Designing a minibinder against an Hpt domain

The surface covered by this binder lies mostly on the helices of an Hpt domain-containing protein from Paracoccaceae, and mixes nonpolar side chains with polar and charged ones. The starting binder was a 63-residue miniprotein with three helices. Every structure and binding effect described here was computed, and none was measured.

Target sequence: MTARICDQMQLDALLSLGGRALSDQFVADLARCETHFIEALGVASTDKRQGLELARRALHELRGIALTVGATSLSRQCAKAEALCDLGHLQDVVEARAEILATCDALTKLIRDYPEGTSL

Starting binder sequence: MEELKKKLAELIKALEESGNPEAAEAAEYLAEPFLENVDDDDEEYAIQAIDRLKEIIEEKEKQ

Computed backbone of the complex, before any changes:
């Protein structure tokens, strides 16, 4: 289960070094980016160009977090959606929303519930 | 990518100097996926995470 969401070795290394302070930061940043993505698609319903640019930025940042923590599935979903934003394919981005949000929520839960082993 | 490499090297050195070779080894494992997977246009968050780790380590050493 966790291997599909995140590279466990990479996440272990980060959280062993950074502990709860770092995990809390990751959770907060994921939530902020998720909110920005949702809001961007709301903007796109009235201003497609601006909404897609806002969505692209949120997806880019979300991909950066995903790569940092080892969340390969989320990073790939974000990269694909970012490319769709660049192409102006709003409907395709909207259709990708559910999967991206589900993966982001699963990653957030994994990080929040991460059992700390021996601290380094 | 040069900034990420620099930040990782500084983290590893700080951990070695603090006498924590296990943590230094863990930081070296982070370097491989960051350098392989993070592209230059998408390294900002990884850099922030490394900076945050350095802050956390410094706080532990003061305690």
């Amino acid at each position: 289960m966790t291997a599909r969401i995140c590279d466990q070795m990479q996440l272990d290394a980060l959280l062993s070094l950074g502990g709860r302070a770092l995990s809390d930061q990751f959770v907060a940043d994921l939530a902020r980016c998720e909110t920005h993505f949702i809001e961007a698609l709301g903007v796109a319903s009235t201003d497609k160009r601006q909404g897609l640019e806002l969505a692209r930025r949120a997806l880019h940042e979300l991909r950066g977090i995903a790569l940092t923590v080892g969340a390969t599935s989320l990073s790939r979903q974000c990269a694909k959606a970012e490319a769709l934003c660049d192409l102006g394919h709003l409907q395709d981005v909207v259709e990708a929303r559910a999967e991206i949000l589900a993966t982001c929520d699963a990653l957030t839960k994994l990080i929040r519930d991460y059992p700390e082993g021996t601290s380094l | 990518m040069e900034e990420l490499k620099k930040k990782l090297a500084e983290l590893i050195k700080a951990l070695e100097e603090s006498g924590n070779p296990e943590a230094a080894e863990a930081a070296e494992y982070l370097a491989e996926p960051f350098l392989e997977n993070v592209d230059d246009d998408d390294e900002e968050y990884a850099i922030q995470a490394i900076d945050r780790l350095k802050e956390i380590i410094e706080e532990k050493e003061k305690q």

Each design was made from the best one so far, called the baseline, and compared with it. Substitutions always refer to the binder.

1. D42→T, in a binder loop, ranked far higher and became the baseline. The aspartate had rested against target H60 and formed a salt bridge with R63. Threonine gave up both and packed against target L67, as did binder V38. An uncharged side chain beside this leucine was apparently worth more than the salt bridge, perhaps because charged groups are costly to remove from water.

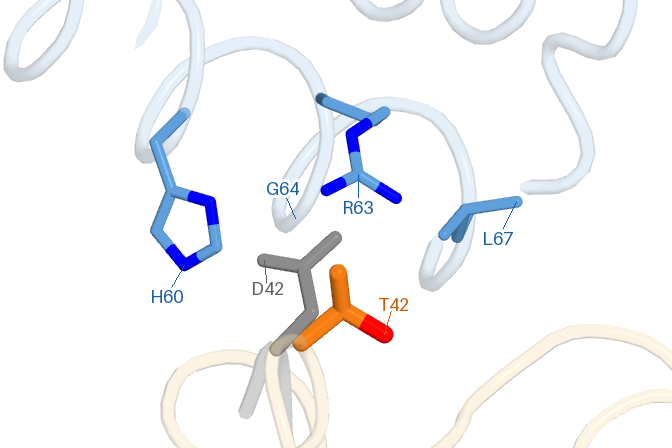
D42→T near target H60, R63 and L67, with the old side chain in gray, the new one in orange and target residues in blue. Only one of the repeated predictions is pictured each time, with dashes for its possible hydrogen bonds; a bond that most other predictions lack is treated as absent in the text.

2. I56→N, in helix 3, gave a far poorer predicted binder and was dropped. Isoleucine had covered target G18, A21 and L22, whereas asparagine only hydrogen-bonded to the G18 backbone. New contacts elsewhere, including a salt bridge from binder D39 to target R63, did not compensate. This patch probably needed nonpolar cover.

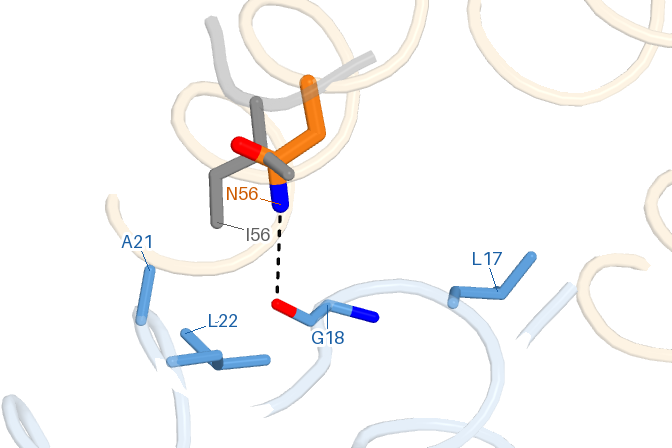
I56→N beside target G18, A21 and L22.

3. With A46→P and A49→V in helix 3, the design ranked higher, and both were kept. Proline still touched target T68 but lost alanine's backbone hydrogen bond to it. A49 had only grazed target F26 and T68, while valine packed against both and against L22. Better filling of that space is a plausible explanation, although the substitutions were not tested separately.

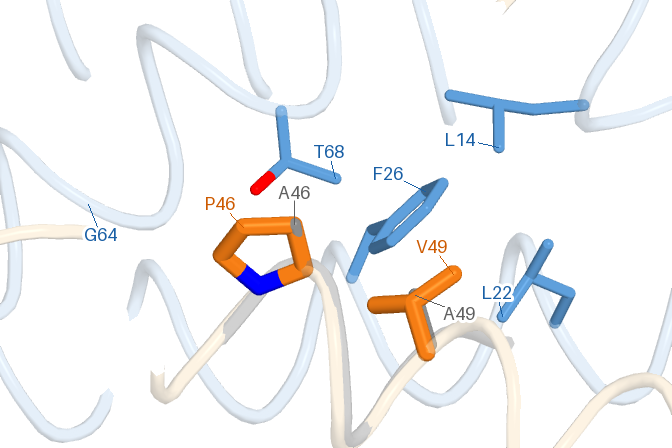
A49→V and A46→P with target L22, F26 and T68.

4. V38→F, in the loop, ranked lower and was not kept. By now valine scarcely reached target L67. The ring lay against both L67 and T68, but binder P46 lost its packing on T68, so the added bulk may have disturbed the neighboring fit.

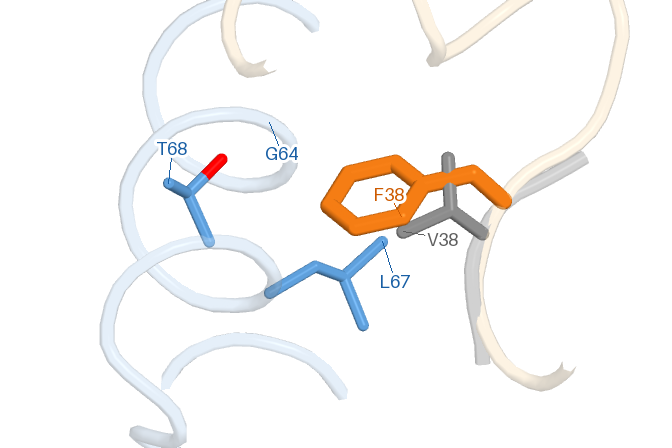
V38→F next to target L67 and T68.

5. K5→R, A23→G, P33→V and E44→G together made a better predicted binder, the new baseline. Positions 5 and 44 had no lasting target contact before or after. Glycine loosened the contact of position 23 with target L120, and valine met target Q10 as proline had. Elsewhere, binder L15 reached target L17, while P46 and I56 lost some packing. These contacts do not explain the gain, and no single substitution can be credited.

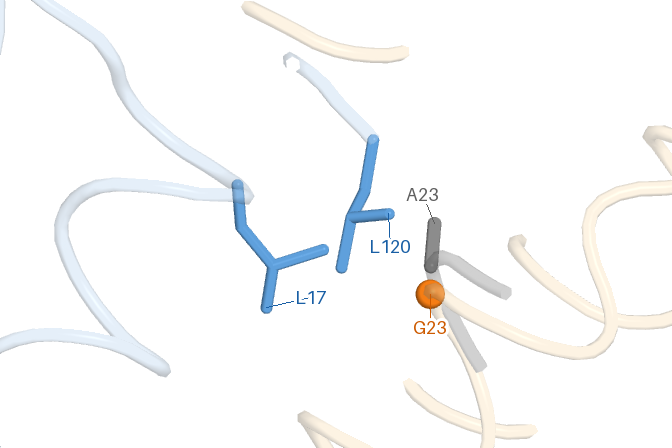
A23→G with target L17 and L120.

6. The design carrying D41→E and Y45→W ranked lower and was set aside. Loop position 41 kept its backbone hydrogen bond to target H60. In helix 3, Y45 had packed against target F26, D29, G64, I65 and T68 and hydrogen-bonded to D29. Tryptophan retained much of this packing but lost T68 and bonded to E61 instead. Tyrosine may have fitted better, though E41 could also have contributed.

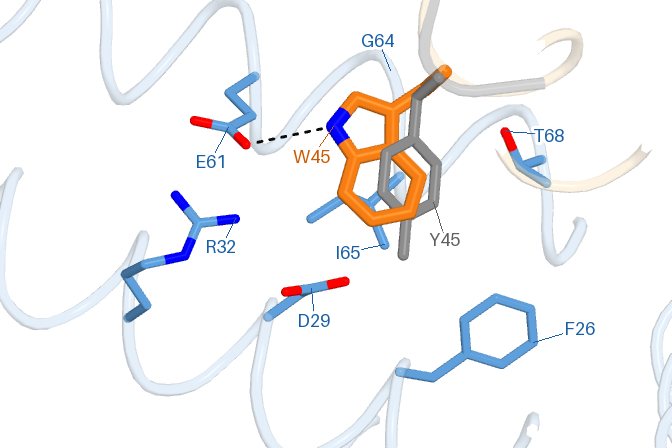
Y45→W among target F26, D29, E61, G64, I65 and T68.

7. Y29→M, L30→M, F34→R and D41→M produced a far poorer predicted binder, leaving the baseline unchanged. Along helix 2, position 29 kept target M9 but lost Q10, position 30 kept L14 but lost A13, and R34 gave up the phenylalanine's contact with T68. In the loop, M41 added packing on target H60. Thinner coverage by helix 2 was the likely cost.

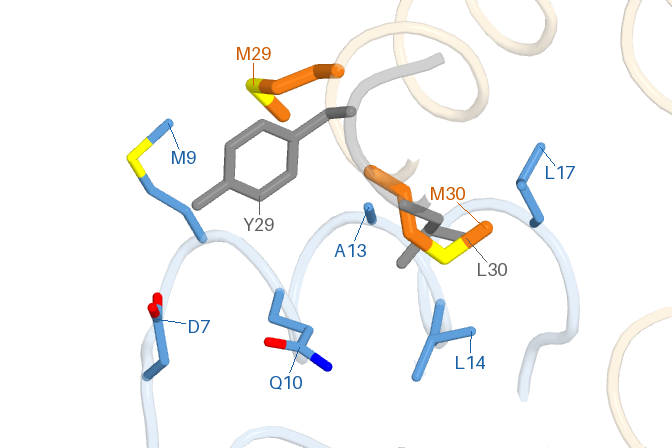
L30→M and Y29→M facing target M9, Q10, A13 and L14.

8. Y45→Q with I56→E ranked far lower and was discarded. Neither new side chain held a steady target contact, the binder shifted position, and its L53 came away from target L22. Helix 3 had probably lost its footing when an aromatic ring and a nonpolar side chain both gave way to polar groups.

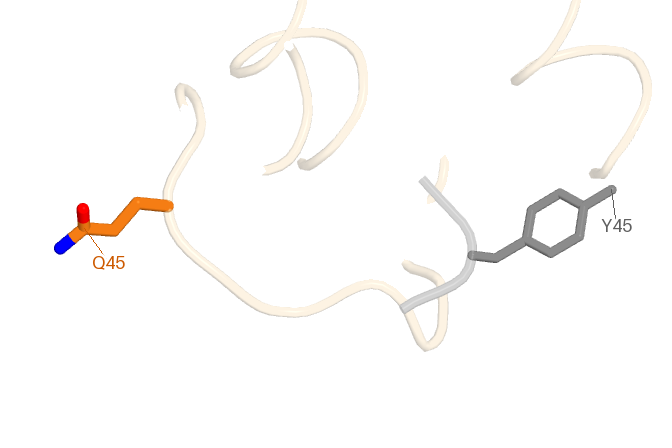
Y45→Q, with the old binder laid onto the new pose and no target residue close enough to be drawn.

9. P46→T and R52→L left the ranking about level, so the baseline stayed. Both original residues in helix 3 had been only marginally in touch with the target. Threonine added a hydrogen bond to target T68 and leucine packed against Q25, with no net predicted benefit.

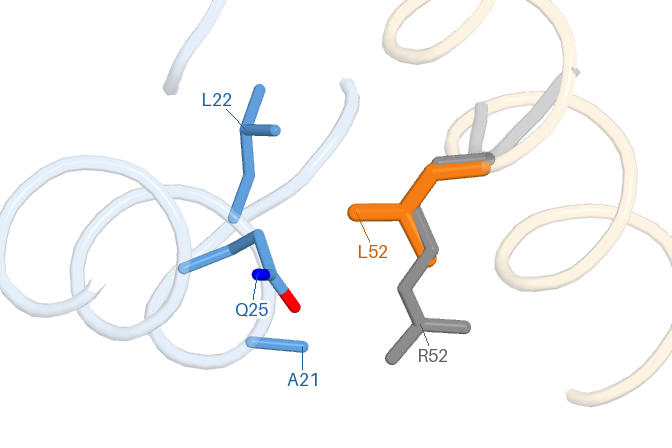
R52→L near target A21, L22 and Q25.

10. I56→V ranked about the same and was not adopted. Isoleucine in this baseline packed only against target G18, and the shorter valine merely brushed L17 and G18. Set beside design 2, this suggests that nonpolar character mattered more here than exact size.

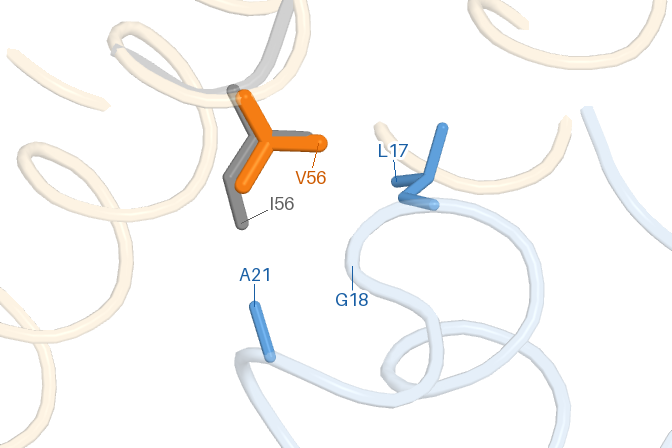
I56→V beside target L17, G18 and A21.

11. Combining L30→T, P46→Q, V49→M and R52→Y gave a far lower ranking, and none was retained. T30 barely reached target A13 and L14, M49 lost T68, and Q46 only grazed it. Y52 packed against and hydrogen-bonded to target Q25. Binder I56 regained packing, while D41 traded its bond to target H60 for contact with R63. Losses at positions 30 and 49 may have outweighed the additions, but the causes cannot be separated.

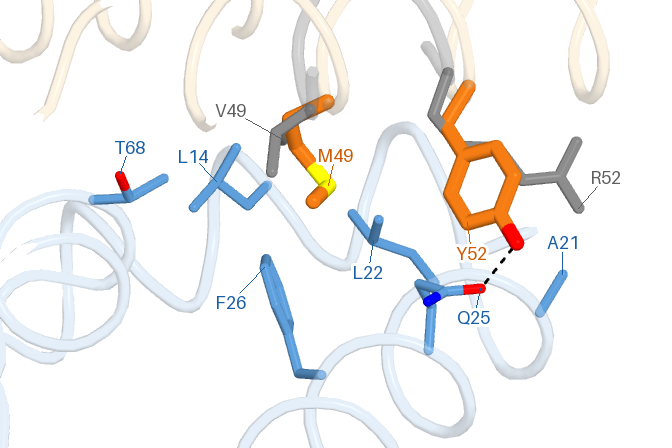
V49→M and R52→Y with target L22, Q25, F26 and T68.

12. Y29→F, in helix 2, was an equally good predicted binder, or nearly so, and the baseline stood. Both rings packed against target M9 and Q10, so the tyrosine hydroxyl appeared dispensable.

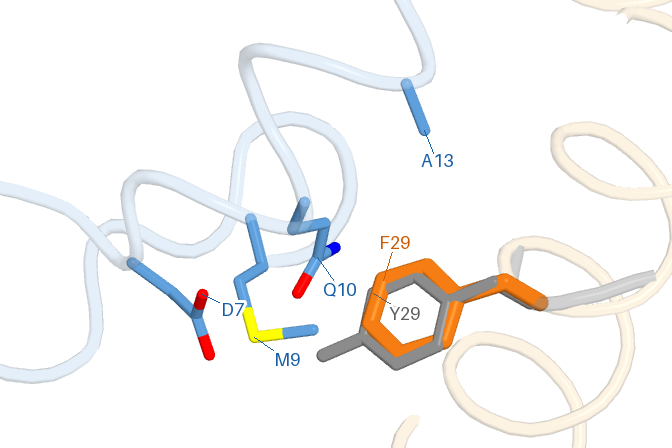
Y29→F beside target M9 and Q10.

13. T42→Y with V49→I made little difference to the ranking and was not carried forward. Tyrosine kept target L67, added H60 and R63, and hydrogen-bonded to E82. Isoleucine touched the same target residues as valine. Both positions seemed to accept more bulk, provided the existing contacts survived.

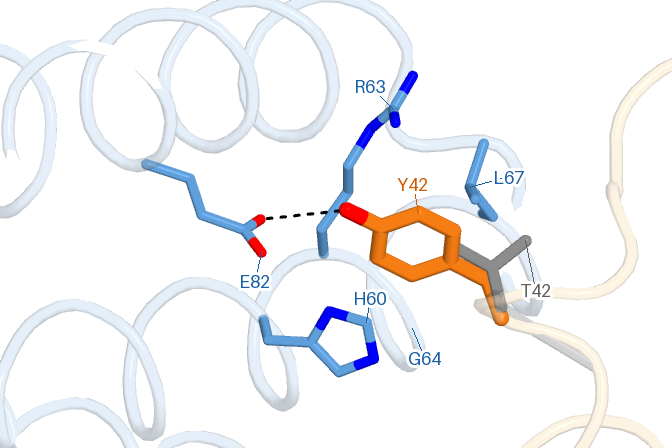
T42→Y among target H60, R63, L67 and E82.

14. After L35→I and P46→A, the design ranked roughly level, and the baseline again remained. Position 35 made no steady target contact either way. Alanine restored the backbone hydrogen bond to target T68, and binder V38 returned to L67. Proline thus seemed unnecessary, hinting that V49 mattered more in design 3.

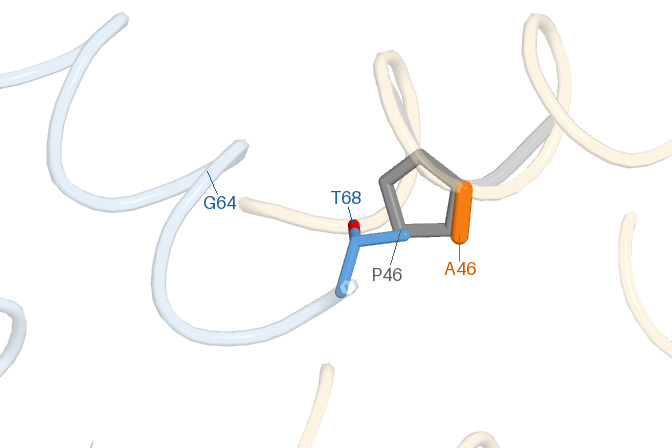
P46→A near target G64 and T68.

15. D41→H, Y45→Q, P46→N and I56→N ranked far lower and were dropped. The binder could not be placed on the target with confidence, so no new contacts could be assigned. As in design 8, both Y45 and I56 had been replaced by smaller or more polar residues, and I56→N alone had already been costly in design 2.

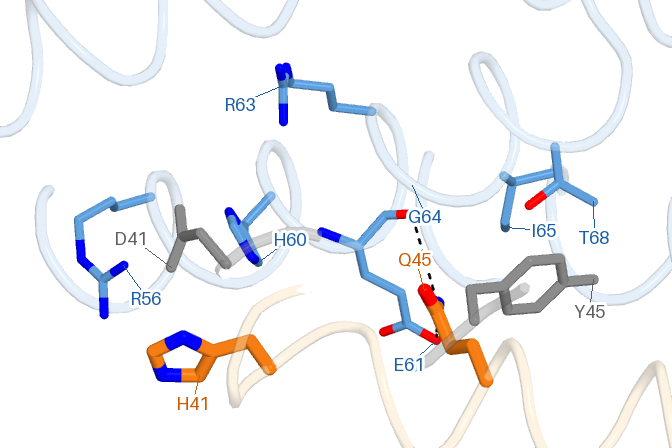
Y45→Q and D41→H with target H60, E61, R63, G64, I65 and T68.

16. F34→N, in helix 2, was a far poorer predicted binder and was not kept. The ring had packed against target T68, whereas asparagine just skimmed Q10. Despite small gains elsewhere, binder A26, Y29 and L30 lost contact with target A13, Q10 and L14, respectively. F34 probably helped seat the whole helix, which would also fit design 7.

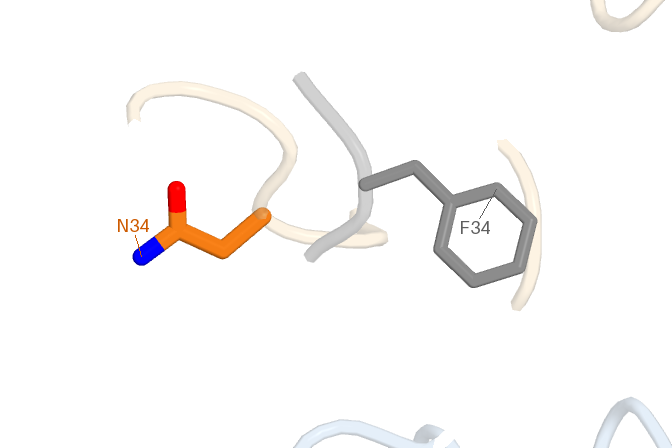
F34→N, with the old binder laid onto the new pose and no target residue near enough to be shown.

The best overall was design 5, which carried K5→R, A23→G, P33→V, D42→T, E44→G, A46→P and A49→V. It ranked far higher than the start, and its interface was predicted with confidence.

Final binder sequence: MEELRKKLAELIKALEESGNPEGAEAAEYLAEVFLENVDDDTEGYPIQVIDRLKEIIEEKEKQ

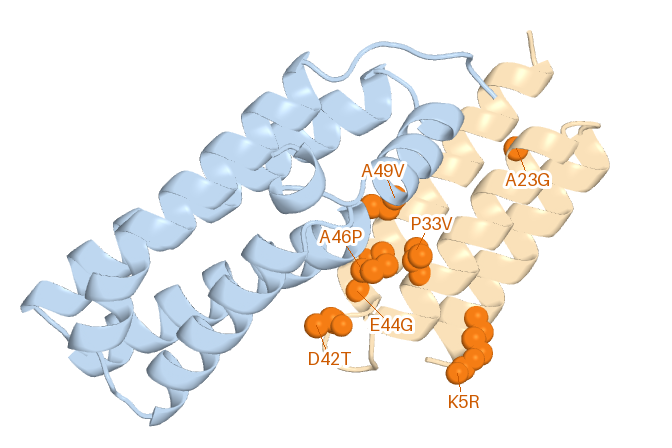
The final complex, with the target in pale blue, the binder in pale orange and side chains that differ from the start as orange spheres.

For this target, the predictions favor close, largely nonpolar coverage by helices 2 and 3. On helix 3, they favor Y45 lying across target F26, G64, I65 and T68 and bonded to D29, with valine or isoleucine at 49 against target L22, F26 and T68. Binder L53 covers target L17 and L22, and position 56 suits isoleucine or valine near G18. On helix 2, they favor F34 against target T68, L30 against A13 and L14, and an aromatic ring at 29 against M9 and Q10. Loop position 42 does best with an uncharged residue that reaches target L67, while position 46 is fairly tolerant.

The predictions argue against polar replacements at 34 and 56, aspartate at 42 and phenylalanine at 38. Replacing Y45 also looks unwise, although it was only tried alongside other substitutions. Extra hydrogen bonds or salt bridges are not expected to make up for lost nonpolar packing.